Nanobody edits against a TipAS antibiotic-recognition domain-containing protein from Pseudonocardiaceae

Target sequence: MQPDTPSSIHRLDPDEAVQDATALVGHLDPDSTERLDGSQHPTPARLGHDWNRISATIADFCAARVPVDDARVQEVIHDHYRWICHFWTPDRDSYVRLANLYVNQPKFRKRIERKKPAGTATYLKDAMLAYASTHLH

Starting nanobody, numbered sequentially along the chain: EVQLVESGGGLVQAGGSLRLSCVASGINGFDLLSAWYRQPPGNERDWVATIFIVFTRNADSVKGRFTVSRDNAKNTLYLQMNSLEPEDTATYYCWDYQHGIWGQGTLVTVSS

Co-folded model of the target and the binder:
Amino acid sequence: MQPDTPSSIHRLDPDEAVQDATALVGHLDPDSTERLDGSQHPTPARLGHDWNRISATIADFCAARVPVDDARVQEVIHDHYRWICHFWTPDRDSYVRLANLYVNQPKFRKRIERKKPAGTATYLKDAMLAYASTHLH
Amino acid sequence: EVQLVESGGGLVQAGGSLRLSCVASGINGFDLLSAWYRQPPGNERDWVATIFIVFTRNADSVKGRFTVSRDNAKNTLYLQMNSLEPEDTATYYCWDYQHGIWGQGTLVTVSS
């Protein structure tokens, strides 16, 4: 039995995951989605490499049971925050909503935890919550 | 192993429309982050559109004409191209950011 996995009647289906993700990012105005570093577009390889590096480093901290508010963890979460800024500039609320999406949507949780320790998505969420509370409005 | 296969390219007259598809095989289809790029003949690949989760961003050259979307049940990324212009002639590629892979490409030729 999977005690932390709800039954099919409690799980969000793919259509609900898309709807929740849309609510997560909302109807962002153009200012919140404008390019933060106007002249630079990351290459596809760079975006993917950075995502993989950030998620792998978080997984290593998770396996080592480093507290989420440790300065080293929070530096990597700042890298994650800047990575998200290629798409929109999160405020505290939207960053917290993204953190919860990573855990509460099974599809996204599985992507984050692929080839990583169980609990990595929850660890990332908790580290993002700590970051949001101290650095975002 | 994840593989990406684009389809839906072809010859179309200016002003026409095409819908490109990119099917992922291997693991659970597309990740949180995917993109379309294109390579005009004799030029480098140019970014076209990106989708993160459900949020999209388009290059200025295609804004209002192209729409990227995803169907997770079919493990498929789409590019709906409307109001095509000869300058849109290119090989179109999808890109999966997590695995760092390209598809093989599908050629779109827009004639006047």

All structures and binding effects here were computed, and none was tested experimentally.

The first candidate was R57K+W95N. In CDR2, R57 had hydrogen-bonded to the backbone of target T33 and H86; in CDR3, W95 had touched target P44 and A45. The predicted binding outlook was neutral, and the starting design remained the parent sequence. K57 lay against target H41 and F87, while N95 found no stable partner. The old contacts may have been dispensable, or the edits may have offset each other.

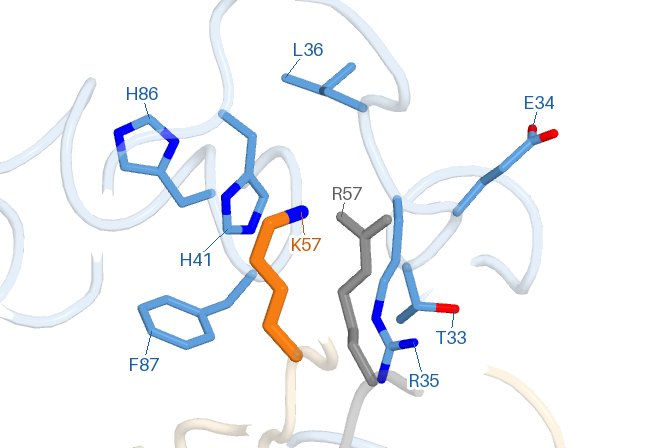
R57K near target T33, H41, H86 and F87, with the old side chain gray, the new one orange and target residues blue. Only one of the repeated predictions is pictured each time, with dashes for its possible hydrogen bonds; the description keeps to bonds found in a majority of the models.

Y97F+Q98D changed CDR3, where Y97 had touched target G48 and Q98 had grazed target R111. With these edits, predicted affinity rose sharply, and the candidate became the parent sequence. F97 nestled against target L47, G48, W51 and W83, and D98 formed a salt bridge with target R111. Burying a ring without its hydroxyl and pairing opposite charges could both have helped.

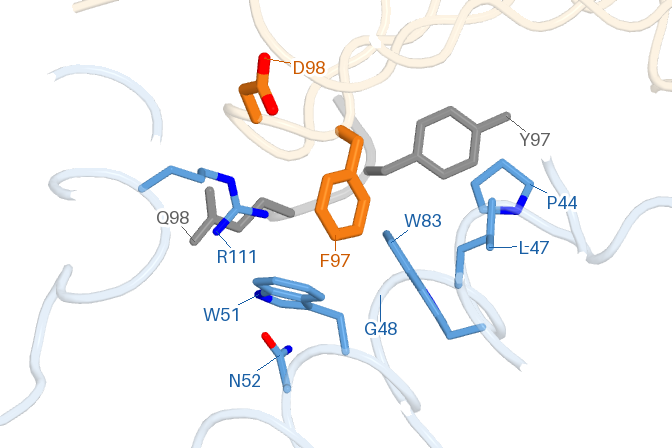
Y97F+Q98D with target L47, G48, W51, W83 and R111.

I53T+V54F altered CDR2 residues that had contacted target F108 and A21, respectively. Affinity was expected to decrease greatly, so neither edit was kept. The binder shifted, with T53 still on target F108 and F54 on target L101. A smaller, more polar residue at 53 or extra bulk at 54 may have spoiled the fit.

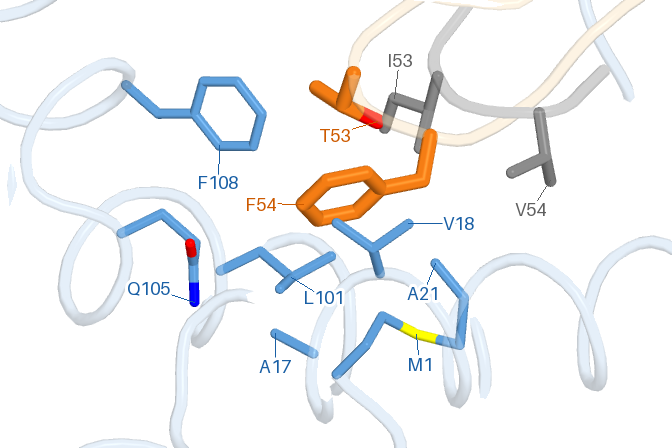
I53T+V54F with target A21, L101 and F108.

In G29S+F55H, G29 of CDR1 had no lasting target contact, while F55 of CDR2 had rested on target V25 and W88. The modeled binding advantage went to the candidate, which became the parent sequence. In an altered pose, H55 retained target W88 and S29 still had no steady partner. The contacts did not explain the gain.

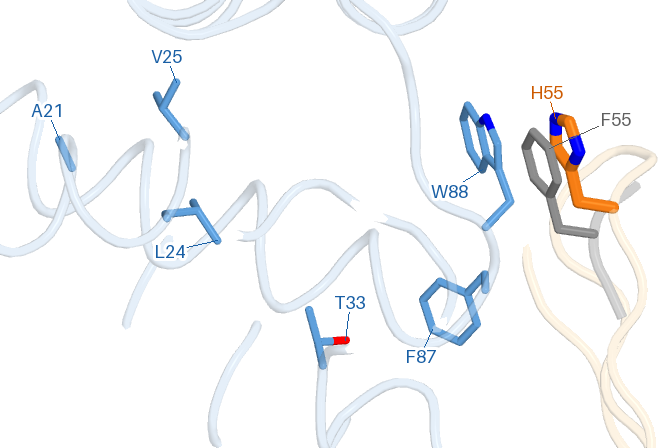
F55H with target V25, F87 and W88.

L33M+R57D replaced CDR1's L33, which had leaned on target W83 and F87, and R57, now hydrogen-bonded to the backbone of target H86 and F87. Adding the pair was predicted to make binding much weaker, and it was dropped. The pose moved; M33 kept both aromatic neighbors, but D57 only brushed them at F87 and skimmed target H86. Aspartate cannot donate arginine's side-chain hydrogen bonds, although methionine may also have contributed.

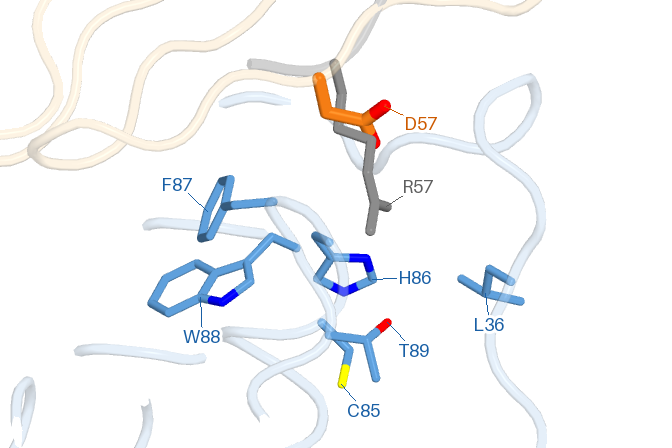
R57D with target C85, H86 and F87.

F52M+H55A removed two CDR2 rings. F52 had sat among target W83, I84, F87, W88 and L98, and H55 against target W88. The computed binding outlook was strongly negative, leaving the parent sequence unchanged. The binder repositioned, and M52 lost target L98 while A55 still reached target W88. Either smaller side chain may have filled this hydrophobic region less well.

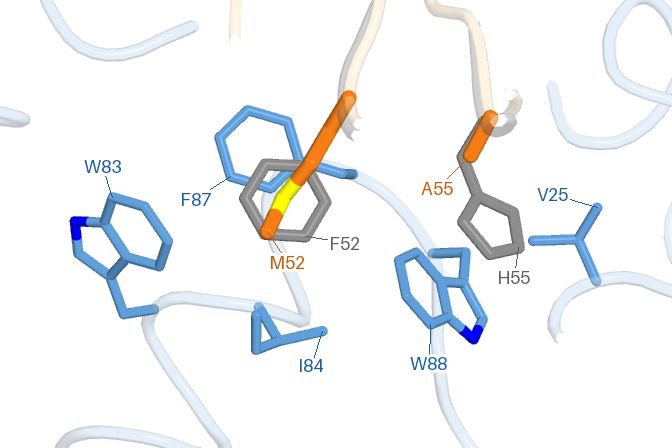
F52M+H55A with target W83, I84, F87 and W88, the parent binder overlaid on the new pose.

F52L edited the same ring alone, within that cluster of target residues. Predicted affinity fell steeply, and the edit was discarded. In a shifted pose, L52 held only target F87 and W88. Hydrophobicity alone seemed insufficient: the site probably needed phenylalanine's broad, flat surface.

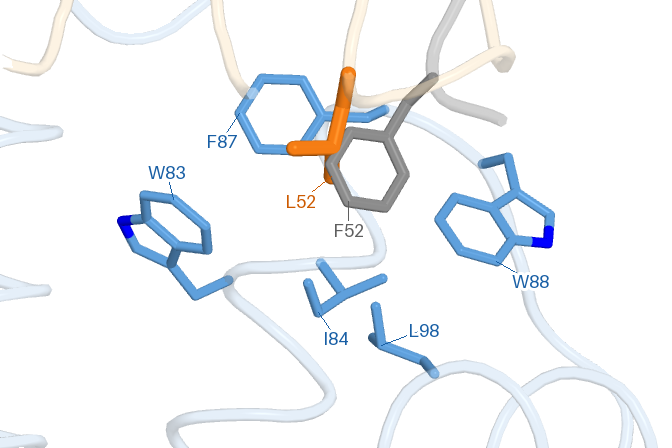
F52L with target W83, I84, F87, W88 and L98.

L32K+W95D put charges in CDR1, where L32 had met target F108, and in CDR3, where W95 had covered target P44 and L47. Affinity was expected to drop substantially, and the parent sequence stayed. No reliable bound arrangement emerged. Charges against nonpolar surfaces were a plausible cause, and K32 might also have been repelled by nearby target K107 and R111.

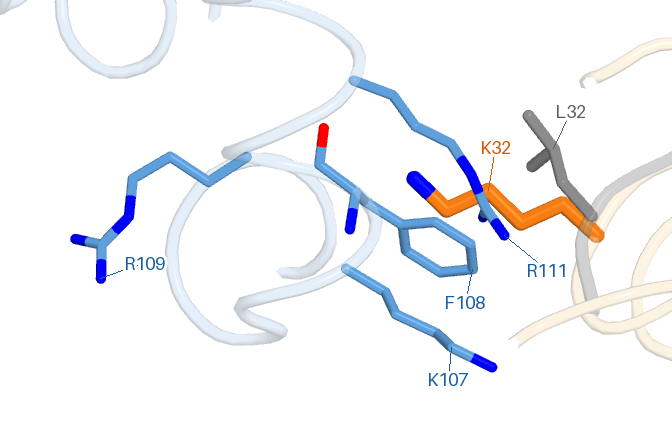
L32K with target K107, F108 and R111, the variant overlaid on the parent's pose.

R57M replaced the arginine that had hydrogen-bonded to the backbone of target H86 and F87. Modeled binding favored the parent sequence, which was retained. M57 still touched target F87, but the hydrogen bonds disappeared and the binder moved. A nonpolar side chain may have been a poor match for these exposed backbone groups.

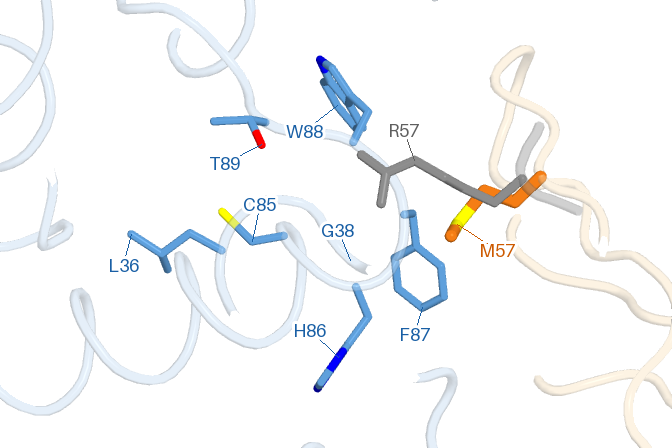
R57M with target H86, F87 and W88.

F97H changed the ring lying against target L47, W51 and W83. The edit was predicted to weaken binding greatly and was not carried forward. H97 touched target W51 and hydrogen-bonded to the backbone of target G48, but lost target L47 and W83. As the pose shifted, binder D31 also lost a salt bridge to target K107. The new hydrogen bond apparently could not repay the lost hydrophobic burial.

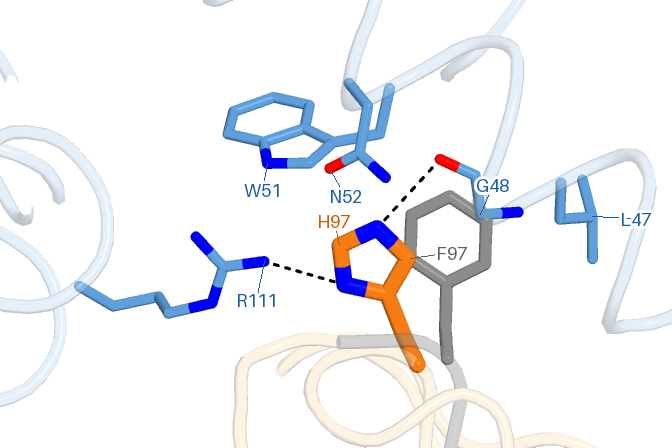
F97H with target L47, G48 and W51, the parent binder overlaid on the new pose.

F52P+F97L replaced both the phenylalanine in the target's W83, I84, F87, W88 and L98 cluster and the one beside target L47, W51 and W83. The predicted binding outlook was very unfavorable, and the pair was set aside. The model could not place the binder with confidence. Losing both rings probably removed much of the packing, and proline may have distorted CDR2.

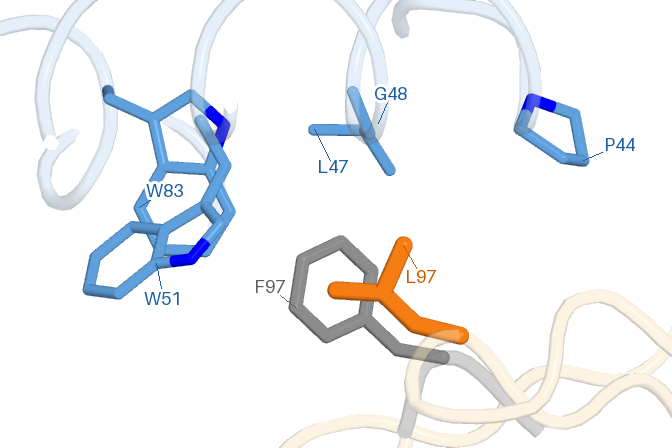
F97L with target L47, W51 and W83, the variant overlaid on the parent's pose.

L33W enlarged the residue touching target W83 and F87. With tryptophan introduced, computed affinity fell markedly, so the parent sequence stood. W33 additionally reached target L47 and W51, but the binder shifted: W95 lost target L47, and R57 lost its hydrogen bond to target F87. The large ring seemed to gain contacts at its neighbors' expense.

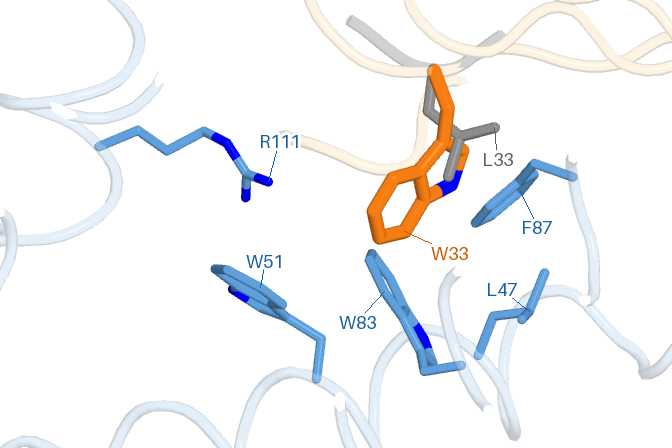
L33W with target L47, W51, W83 and F87.

N28Y+L33D changed CDR1, where N28 had only grazed target K107 and L33 had lain on target W83 and F87. Affinity was expected to decrease sharply, and both edits were rejected. No dependable pose was found. Burying a carboxylate against aromatic rings was the likelier problem, though Y28 was not tested separately.

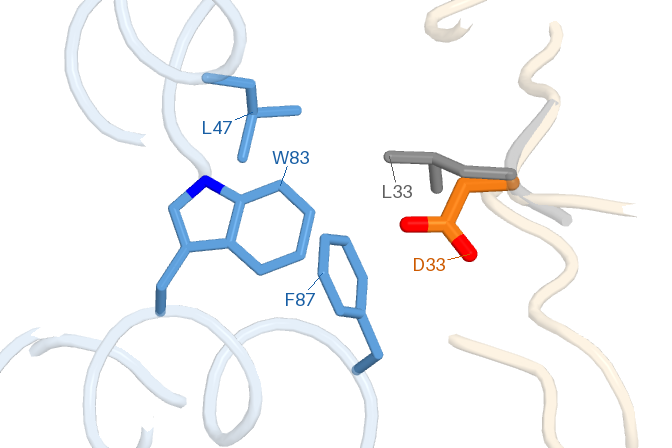
L33D with target L47, W83 and F87, the variant overlaid on the parent's pose.

L32F enlarged the CDR1 residue resting on target F108. The predicted advantage in binding lay with the candidate, and it became the parent sequence. After a pose adjustment, F32 contacted target W51, W83, F108 and R111, and binder I53 also met target F108. The ring probably filled an aromatic recess that leucine had only partly occupied.

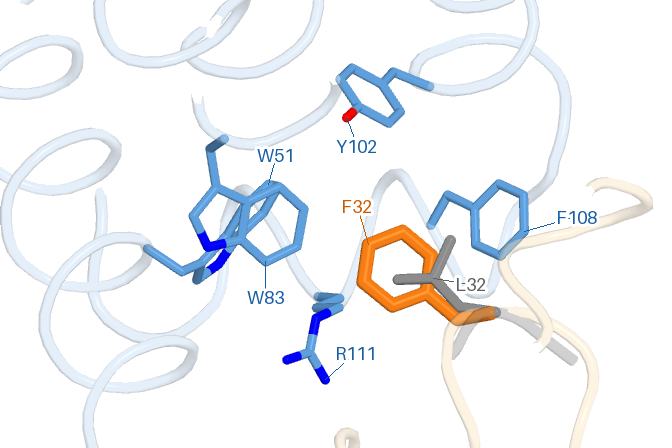
L32F with target W51, W83, F108 and R111.

R57S shortened the arginine, which in this parent had hydrogen-bonded to the backbone of target C85 and H86 and leaned on target H86 and F87. The edit was predicted to leave binding about the same, and R57 was kept. The pose changed, and S57 made no persistent contact. Arginine's hydrogen bonds were therefore apparently not essential here; a small polar residue may have been easier to leave in solvent than methionine.

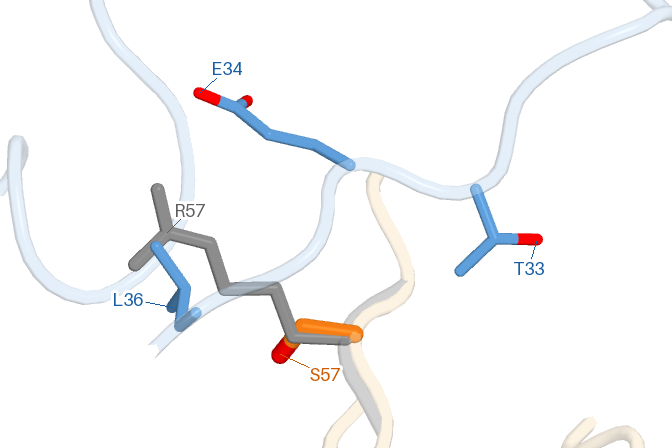
R57S with target T33, E34 and L36, the parent binder overlaid on the new pose.

T56Y+F97D replaced T56, a CDR2 residue barely reaching target F87, and F97, seated against target L47, G48, W51 and W83. The modeled binding outlook was strongly negative, and the edits were not adopted. In a displaced pose, Y56 skimmed target P30, while D97 left the hydrophobic patch to form a salt bridge with target R111. Binder D98 gained another with target R114. These charge pairs probably could not replace the ring's packing, although Y56 may have shared the cost.

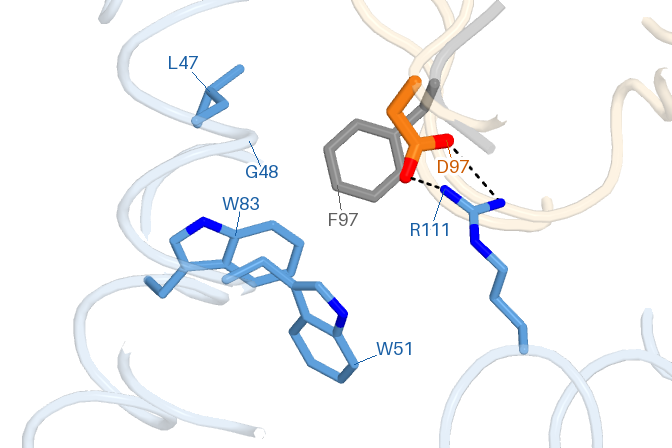
F97D with target L47, G48, W51, W83 and R111.

The best design overall carried G29S+L32F+F55H+Y97F+Q98D. It had a confidently modeled interface and was predicted to bind far better than the start.

Final sequence: EVQLVESGGGLVQAGGSLRLSCVASGINSFDFLSAWYRQPPGNERDWVATIFIVHTRNADSVKGRFTVSRDNAKNTLYLQMNSLEPEDTATYYCWDFDHGIWGQGTLVTVSS

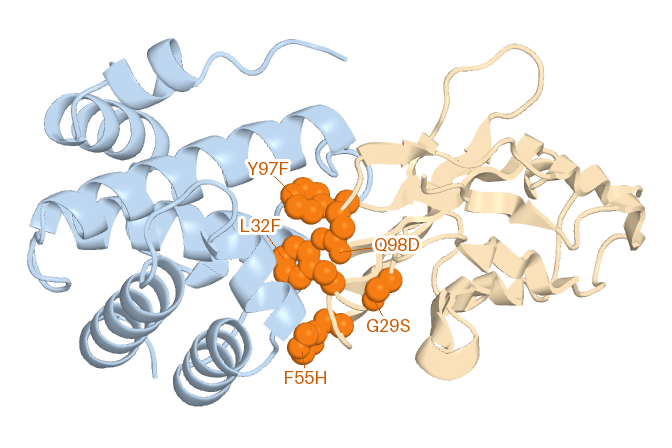
The final complex, with the target pale blue, the binder pale orange and side chains differing from the start shown as orange spheres.

Overall, the predictions favored phenylalanines at binder positions 32, 52 and 97, all touching target W83. F32 also met target W51 and F108, F52 met target I84, F87, W88 and L98, and F97 met target L47 and W51. Between them, position 33 suited a medium-sized leucine. Binder I53 on target L101 and F108, and W95 on target P44 and L47, extended the nonpolar surface, though neither was edited alone. Toward the edges, the favored design paired D98 with target R111 and H55 with target W88, while position 57 accepted arginine or serine better than methionine. The predictions argued against charges in the hydrophobic center, smaller or more polar replacements for its rings, and excess bulk at 33, even when an edit brought new contacts.